# Substitutions in a minibinder against a ubiquinol-cytochrome c chaperone domain protein

The target is a ubiquinol-cytochrome c chaperone domain-containing protein from Hyphomicrobiales.

Target sequence: MGILDFLKPQDKSPSVHAAYLSIVKQARRPEFYKTGGAPDDFDGRFDMMALHLHLLLRRLRALGMGRSTISQDVFDMFFKDMDQAMREAGVGDMGVGKKVQKMVEAFYGRATAYDTAFDADTTHVPAAIRNVLARNLHPENEPSPAQNAGLDGLTDYTLALEAHLGGVALDDLLAGNSFQGAPQLEVVDG

Starting binder: ELDFEGKLSPEARELLAEFAARLDSGSGSPRDRREQNAELIKKLRKVLPPEPFRRIVAYFYFNNN

All structures and binding outcomes here are predictions, with no measurements behind them.

## Design 1: R34Y+K42H+Y61H+N65E

In the starting binder, our first parent, helix 3 residue R34 salt-bridges target D119 and hydrogen-bonds to T116, while binder K42 grazes target E105. Y61, on helix 4, hydrogen-bonds to target H54 amid L57, F75, F107 and Y108. The binder's terminal N65 rests against target R61.

When it comes to these substitutions, predicted binding gets much worse.

H42 gains a hydrogen bond to target E105, and E65 a salt bridge to target R61. However, Y34 loses the arginine's polar bonds and H61 no longer reaches target F75, which probably outweighs the gains.

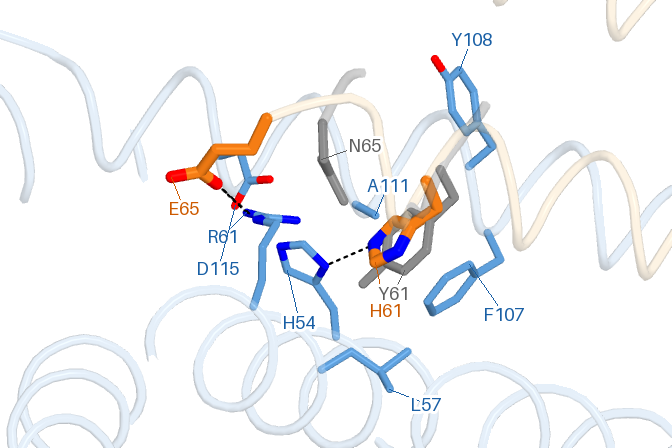
Y61H and N65E near target H54, L57, R61 and Y108, with old side chains gray, new ones orange and target residues blue. Here and below, any dashes link polar atoms that lie close in one sampled model; only those that persist from model to model count as bonds in the text.

## Design 2: N37W+F60Y+F62S

Binder N37 (helix 3) hydrogen-bonds to target Y108, which binder F60 (helix 4) also touches. Nearby, F62 fills a patch formed by target L57, S71, Q72 and F75.

Assessed for binding, this variant is predicted to hold the target far less strongly than the parent.

No reliable complex emerges, so there are no new contacts to inspect. Losing the F62 ring and crowding target Y108 are both plausible causes.

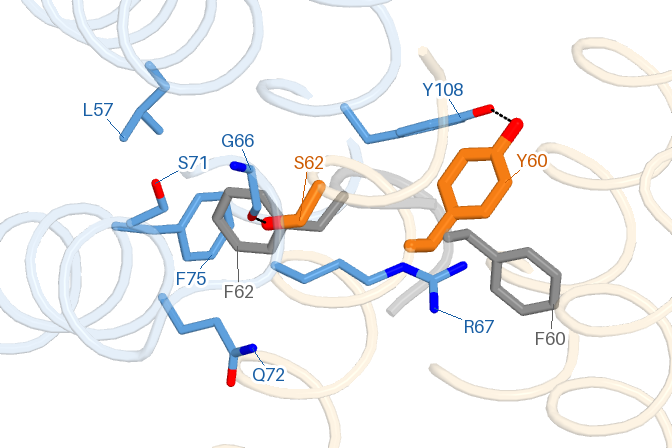
F62S and F60Y with target L57, S71, Q72, F75 and Y108.

## Design 3: K7E+N64A+N65D

Binder K7 (helix 1) and N64 (helix 4) have no consistent partner, while N65 lies against target R61.

The variant's predicted affinity seems about the same as the parent's, and the parent is kept.

A64 brushes target Y108, and D65 salt-bridges target R61. An ion pair at a presumably mobile chain end may be worth little.

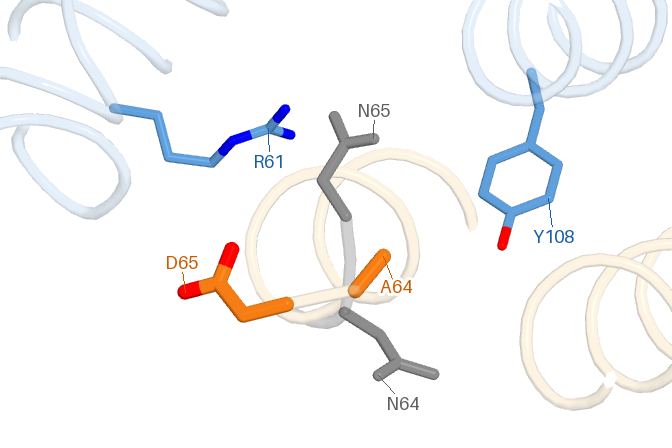
N65D and N64A beside target R61 and Y108, with the old binder overlaid on the new pose.

## Design 4: A38S+R45K+F62K

On binder helix 3, A38 touches target Y108, and R45 salt-bridges target E105 while lying along Q101 and K102. Binder F62 covers the target's L57/F75 patch.

The predicted outcome is a large loss of binding.

K45 keeps the salt bridge, but S38 only skims target Y108, and K62 abandons the hydrophobic residues to hydrogen-bond with target Q72. Reduced nonpolar burial is the likely cost.

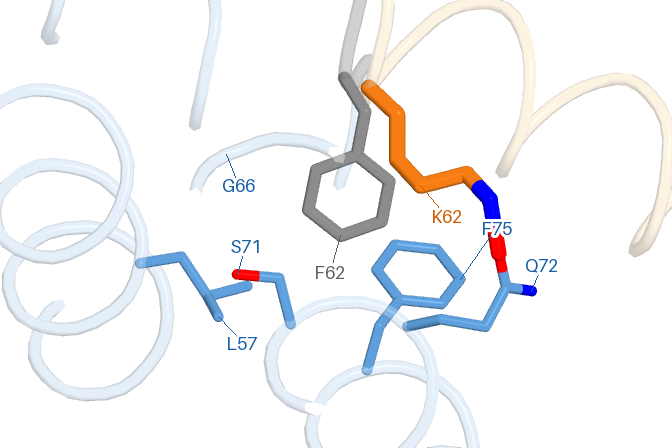
F62K with target L57, S71, Q72 and F75.

## Design 5: R31K+F53Y+F60Q

Binder R31 (helix 3) meets target T116. On helix 4, F53 sits against target Q101, V104 and E105, and F60 against target Y108.

In the computational screen, this combination is predicted to weaken binding severely.

The binder cannot be placed with confidence, so contacts do not reveal which substitution is responsible.

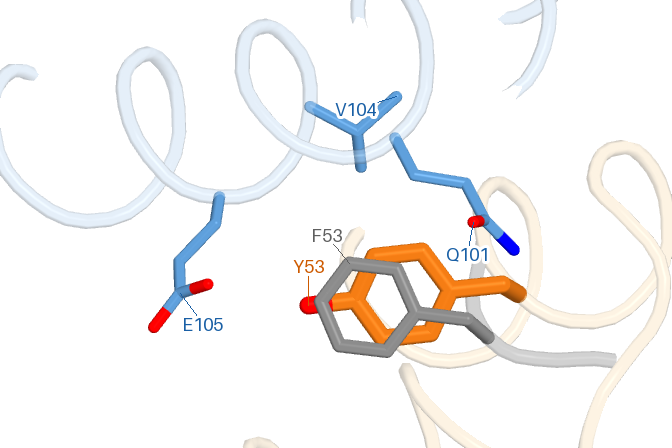
F53Y with target Q101, V104 and E105.

## Design 6: R45M+F53Y+N65D

Binder R45 and F53 both contact target Q101 and E105, with R45 supplying the salt bridge. N65 touches target R61.

This binder is a weaker predicted hit than the parent.

M45 keeps the packing without the charge, Y53 loses target E105, and D65 only grazes target R61. Binder A38 also comes away from target Y108. The added hydroxyl at 53 may shift how the helices sit, though it is not tested alone.

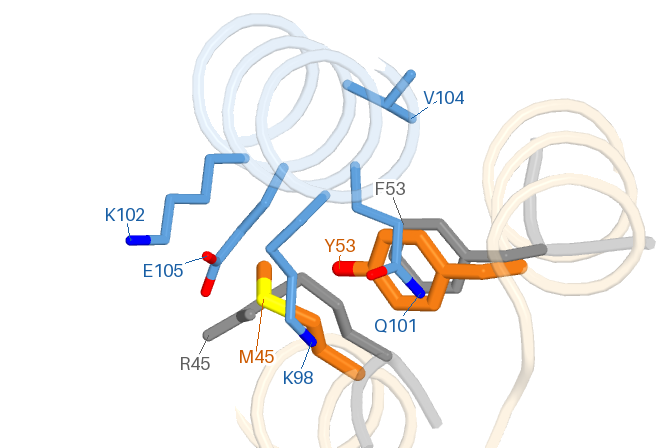
R45M and F53Y with target Q101, K102, V104 and E105.

## Design 7: A38F+R54K+F60M

Binder A38 and F60 both touch target Y108. R54, on helix 4, salt-bridges target D76 and leans on F79 and V104.

With these substitutions, modelled binding gets better, and this design becomes the parent.

F38 spreads across target E105, Y108 and G109. K54 keeps the salt bridge but loses target F79, and M60 makes only glancing contact with target Y108. F38 is the likeliest contributor, since a helical glycine leaves room for a ring, but the three changes arrive together.

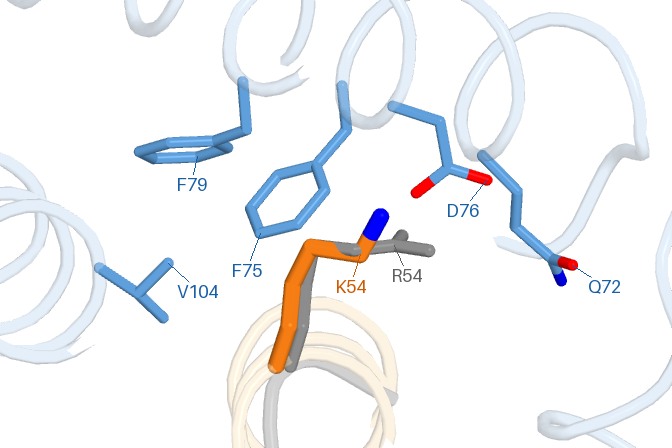
R54K with target D76, F79 and V104.

## Design 8: I41L+K42H+R55N+F62N

In the new parent, helix 3 residues I41 and K42 touch target E105, and I41 also meets target Y108. R55 (helix 4) lies against target F6 and L7, and F62 occupies its patch.

Evaluated against the target, the variant is expected to bind much less strongly than the parent.

H42 hydrogen-bonds to target E105, but L41 loses that residue, N55 disengages, and N62 retains only target S71. Lost packing along helix 4 probably dominates.

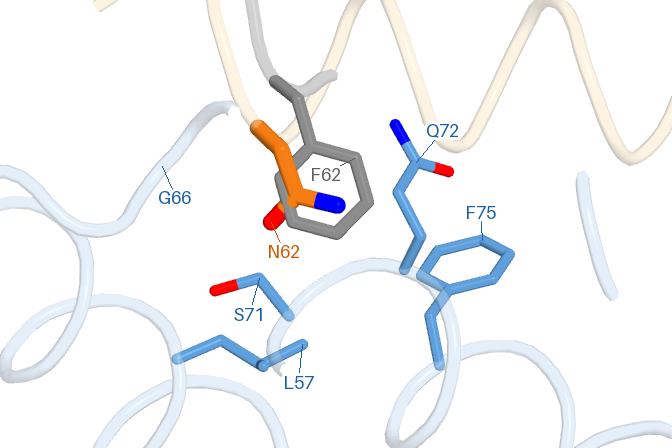
F62N with target L57, S71, Q72 and F75.

## Design 9: F4M+R34S+R55W

Binder F4 (helix 1) and R55 both contact target L7. R34 runs past target T112 and D115 to bond with T116 and D119.

Computed affinity appears far lower than the parent's.

Neither M4 nor W55 stays in contact, and S34 reaches only target T112. Serine lacks both the length and the charge to pair with target D119, so the binder likely loses its grip in separate regions at once.

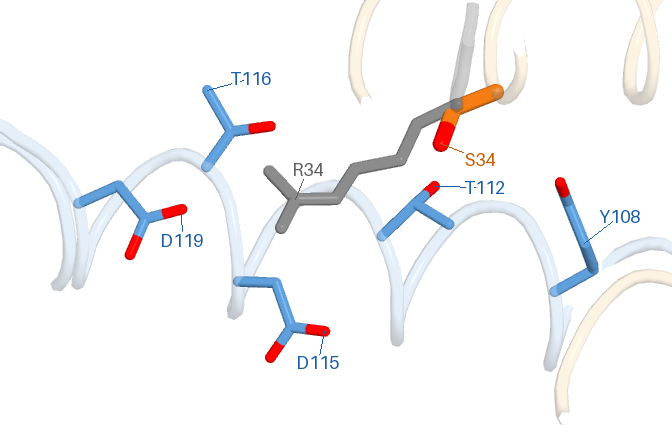
R34S with target T112, D115, T116 and D119.

## Design 10: R31A+E35A+R45I

All three sit on binder helix 3. R31 touches target T116, E35 has no regular partner, and R45 pairs with target E105 close to the positive K102.

The result is no real change in predicted binding, so the parent stays.

A31 scarcely reaches target T116, while I45 still lies against target Q101, K102 and E105. The salt bridge looks dispensable, perhaps because removing the charge also relieves repulsion.

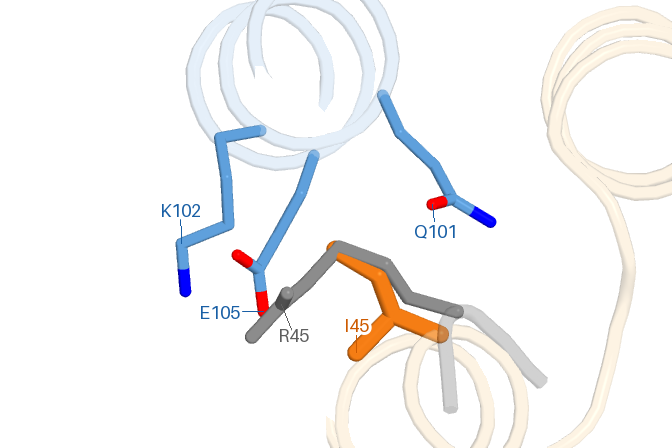
R45I with target Q101, K102 and E105.

## Design 11: R31Y+Y59W+F62N

Binder R31 contacts target T116, Y59 (helix 4) contacts target F6, and F62 sits against target L57 and F75.

The calculations predict that this set weakens binding.

Y31 preserves its contact, but W59 leaves target F6, and N62 settles against target G66 and S71. Binder K54 also loses its salt bridge. Asparagine again seems a poor stand-in for a nonpolar ring.

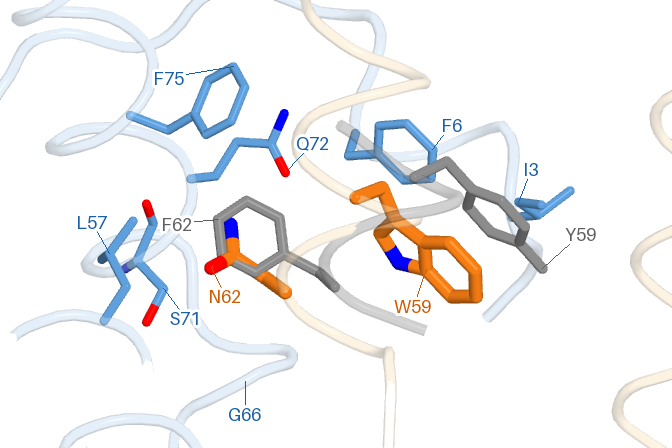
F62N and Y59W with target F6, L57, G66, S71 and F75.

## Design 12: L2P+R31A+I41V+F53H

Binder L2 (helix 1) makes no lasting contact, and R31 touches target T116. I41 meets target E105 and Y108, while F53 meets target Q101, V104 and E105.

This binder is predicted to be a comparable hit to the parent and is not carried forward.

V41 keeps both partners. H53 retains only target Q101, and binder Y61 loses target F75. The contacts do not explain why these losses are tolerated, although a benefit from valine could be masking a cost.

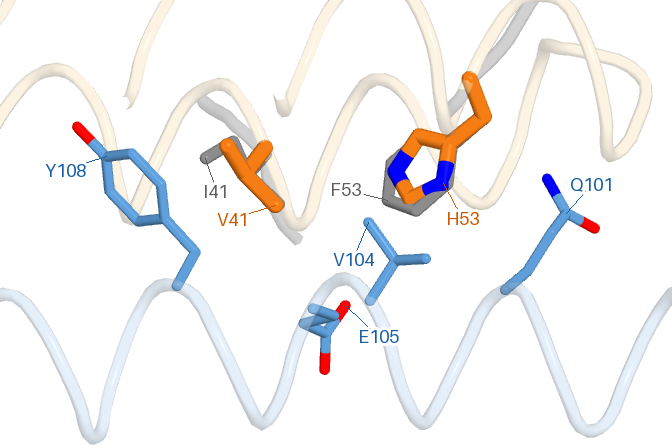
F53H and I41V with target Q101, V104, E105 and Y108.

## Design 13: N37Y+L48I+F53Y+V57L

Binder N37 hydrogen-bonds to target Y108, and the backbone of loop residue L48 to target Q101. On helix 4, F53 and V57 share target V104, with V57 also touching target Y108.

As for this combination, predicted binding gets far worse.

No dependable pose is found. Three of the substitutions add bulk against the same target helix, so overcrowding is a reasonable guess.

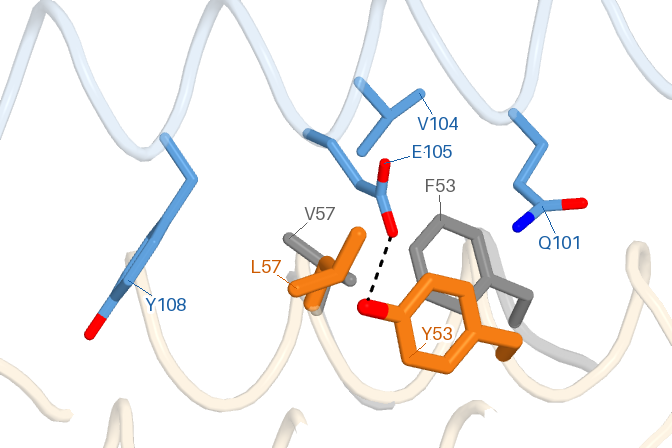
F53Y and V57L with target Q101, V104, E105 and Y108.

## Design 14: F4M+F62T+N65K

Binder F4 touches target L7, F62 covers target L57 and F75, and N65 hydrogen-bonds to target R61 in this parent.

In the modelled comparison, the variant binds much less strongly than the parent.

M4 disengages, and K65 hardly meets the like-charged target R61. T62 hydrogen-bonds to the backbone of target G66 but gives up L57 and F75. As with lysine at 62, a new polar bond apparently cannot replace the ring.

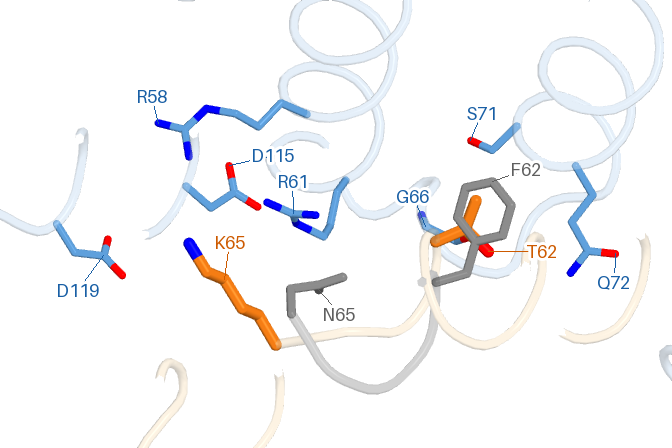
F62T and N65K with target R61, G66, S71 and Q72.

## Design 15: E1Q+R45L+R55Q+F62N

The binder's first residue, E1, has no stable partner. R45 pairs with target E105, R55 lies on target F6 and L7, and F62 fills its usual patch.

Seemingly, predicted affinity is far below the parent's.

Q1 stays uninvolved, L45 keeps only target Q101, and Q55 and N62 make marginal contacts. The damage is probably shared among several thinned-out sites.

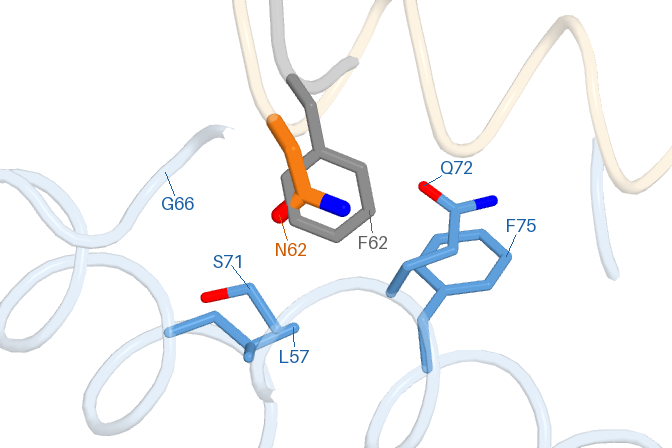
F62N with target L57, G66, S71, Q72 and F75.

## Design 16: E5L+G6S+A20Q+I41V

Binder E5, on helix 1, lies against target L4. G6 beside it and A20 on helix 2 make no persistent contact, while I41 touches target E105 and Y108.

The outcome is a predicted gain in binding, making this the new parent.

L5 and V41 keep their predecessors' partners, and S6 and Q20 remain off the interface. Binder Y61 adds target A111, while N37 loses its bond to target Y108. Leucine plausibly suits target L4 better than glutamate does, and valine may let the helices settle differently. Neither is isolated, and I41V also appears in the neutral design 12.

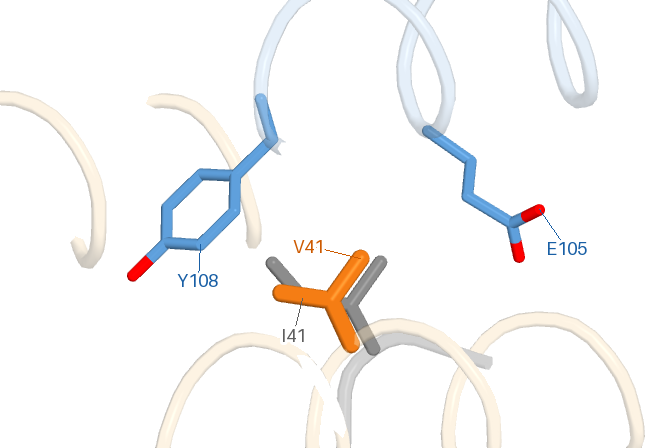
I41V with target E105 and Y108.

## Design 17: D24A+G26K+R45I

Binder D24 (helix 2) and G26 (the following loop) do not consistently reach the target. R45 salt-bridges target E105.

The screen predicts essentially unchanged binding, and the parent is retained.

A24 and K26 stay uninvolved, and I45 keeps target Q101, K102 and E105, although binder F38 and K42 lose touch with target E105. As in design 10, packing at 45 seems sufficient without the charge.

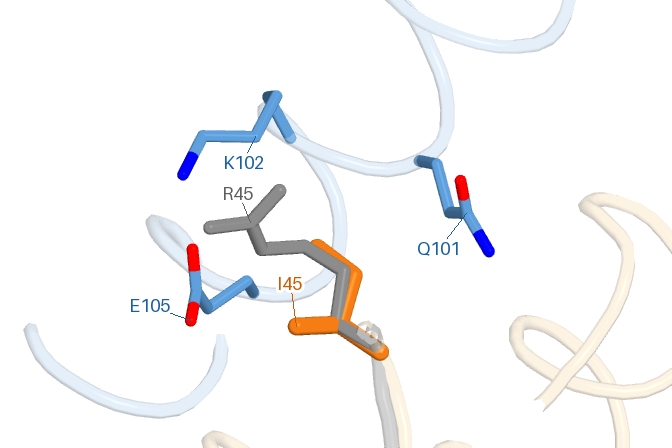
R45I beside target Q101, K102 and E105.

## Design 18: F4I+N37L+R55K

Binder F4 and R55 both contact target L7, while N37 now only brushes target Y108.

This binder comes out as a weaker predicted hit than the parent.

K55 keeps target L7 and L37 remains marginal, but I4 loses contact. That echoes F4M and suggests the ring's reach matters, though the other substitutions may contribute.

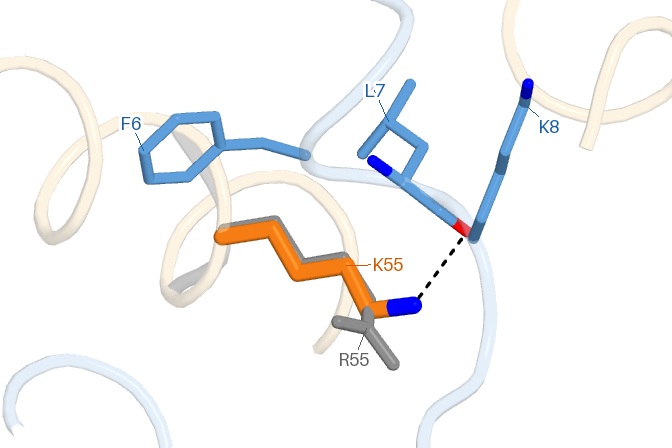
R55K with target F6, L7 and K8.

## The resulting binder: E5L+G6S+A20Q+A38F+I41V+R54K+F60M

The best overall is design 16, which includes the substitutions of design 7. It is predicted to bind better than the starting binder, with a confidently modelled interface.

Final binder: ELDFLSKLSPEARELLAEFQARLDSGSGSPRDRREQNFELVKKLRKVLPPEPFKRIVAYMYFNNN

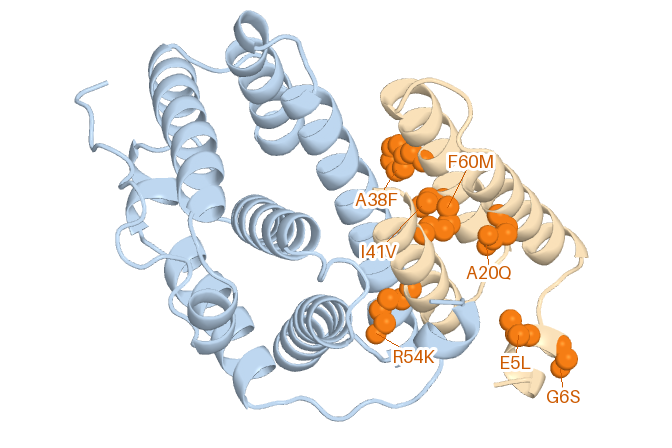
The whole final complex, with the target pale blue, the binder pale orange and side chains that differ from the start as orange spheres.

## What this target wants

Substitutions always come in groups here, so individual preferences are inferences. The predictions favor an aromatic core on binder helix 4: F62 against target L57 and F75, and Y61 hydrogen-bonded to target H54 among hydrophobic neighbors. They also favor keeping F53 and V57 over target V104.

On helix 3, they favor a long, positive R34 reaching target T116 and D119, a ring at 38 over target Y108 and G109, and a compact, branched residue at 41. On helix 1, hydrophobic F4 and L5 suit target L7 and L4. Binder R55 and Y59 contact that same target helix and are best retained.

There is more freedom at binder positions 31, which tolerates alanine, and 45, which tolerates isoleucine. An extra salt bridge at 65 brings no evident gain. The main things to avoid are polar residues at 62, replacing R34 or F4, tyrosine at 53 and large aromatics at 37, since every design carrying one of these is predicted to bind worse.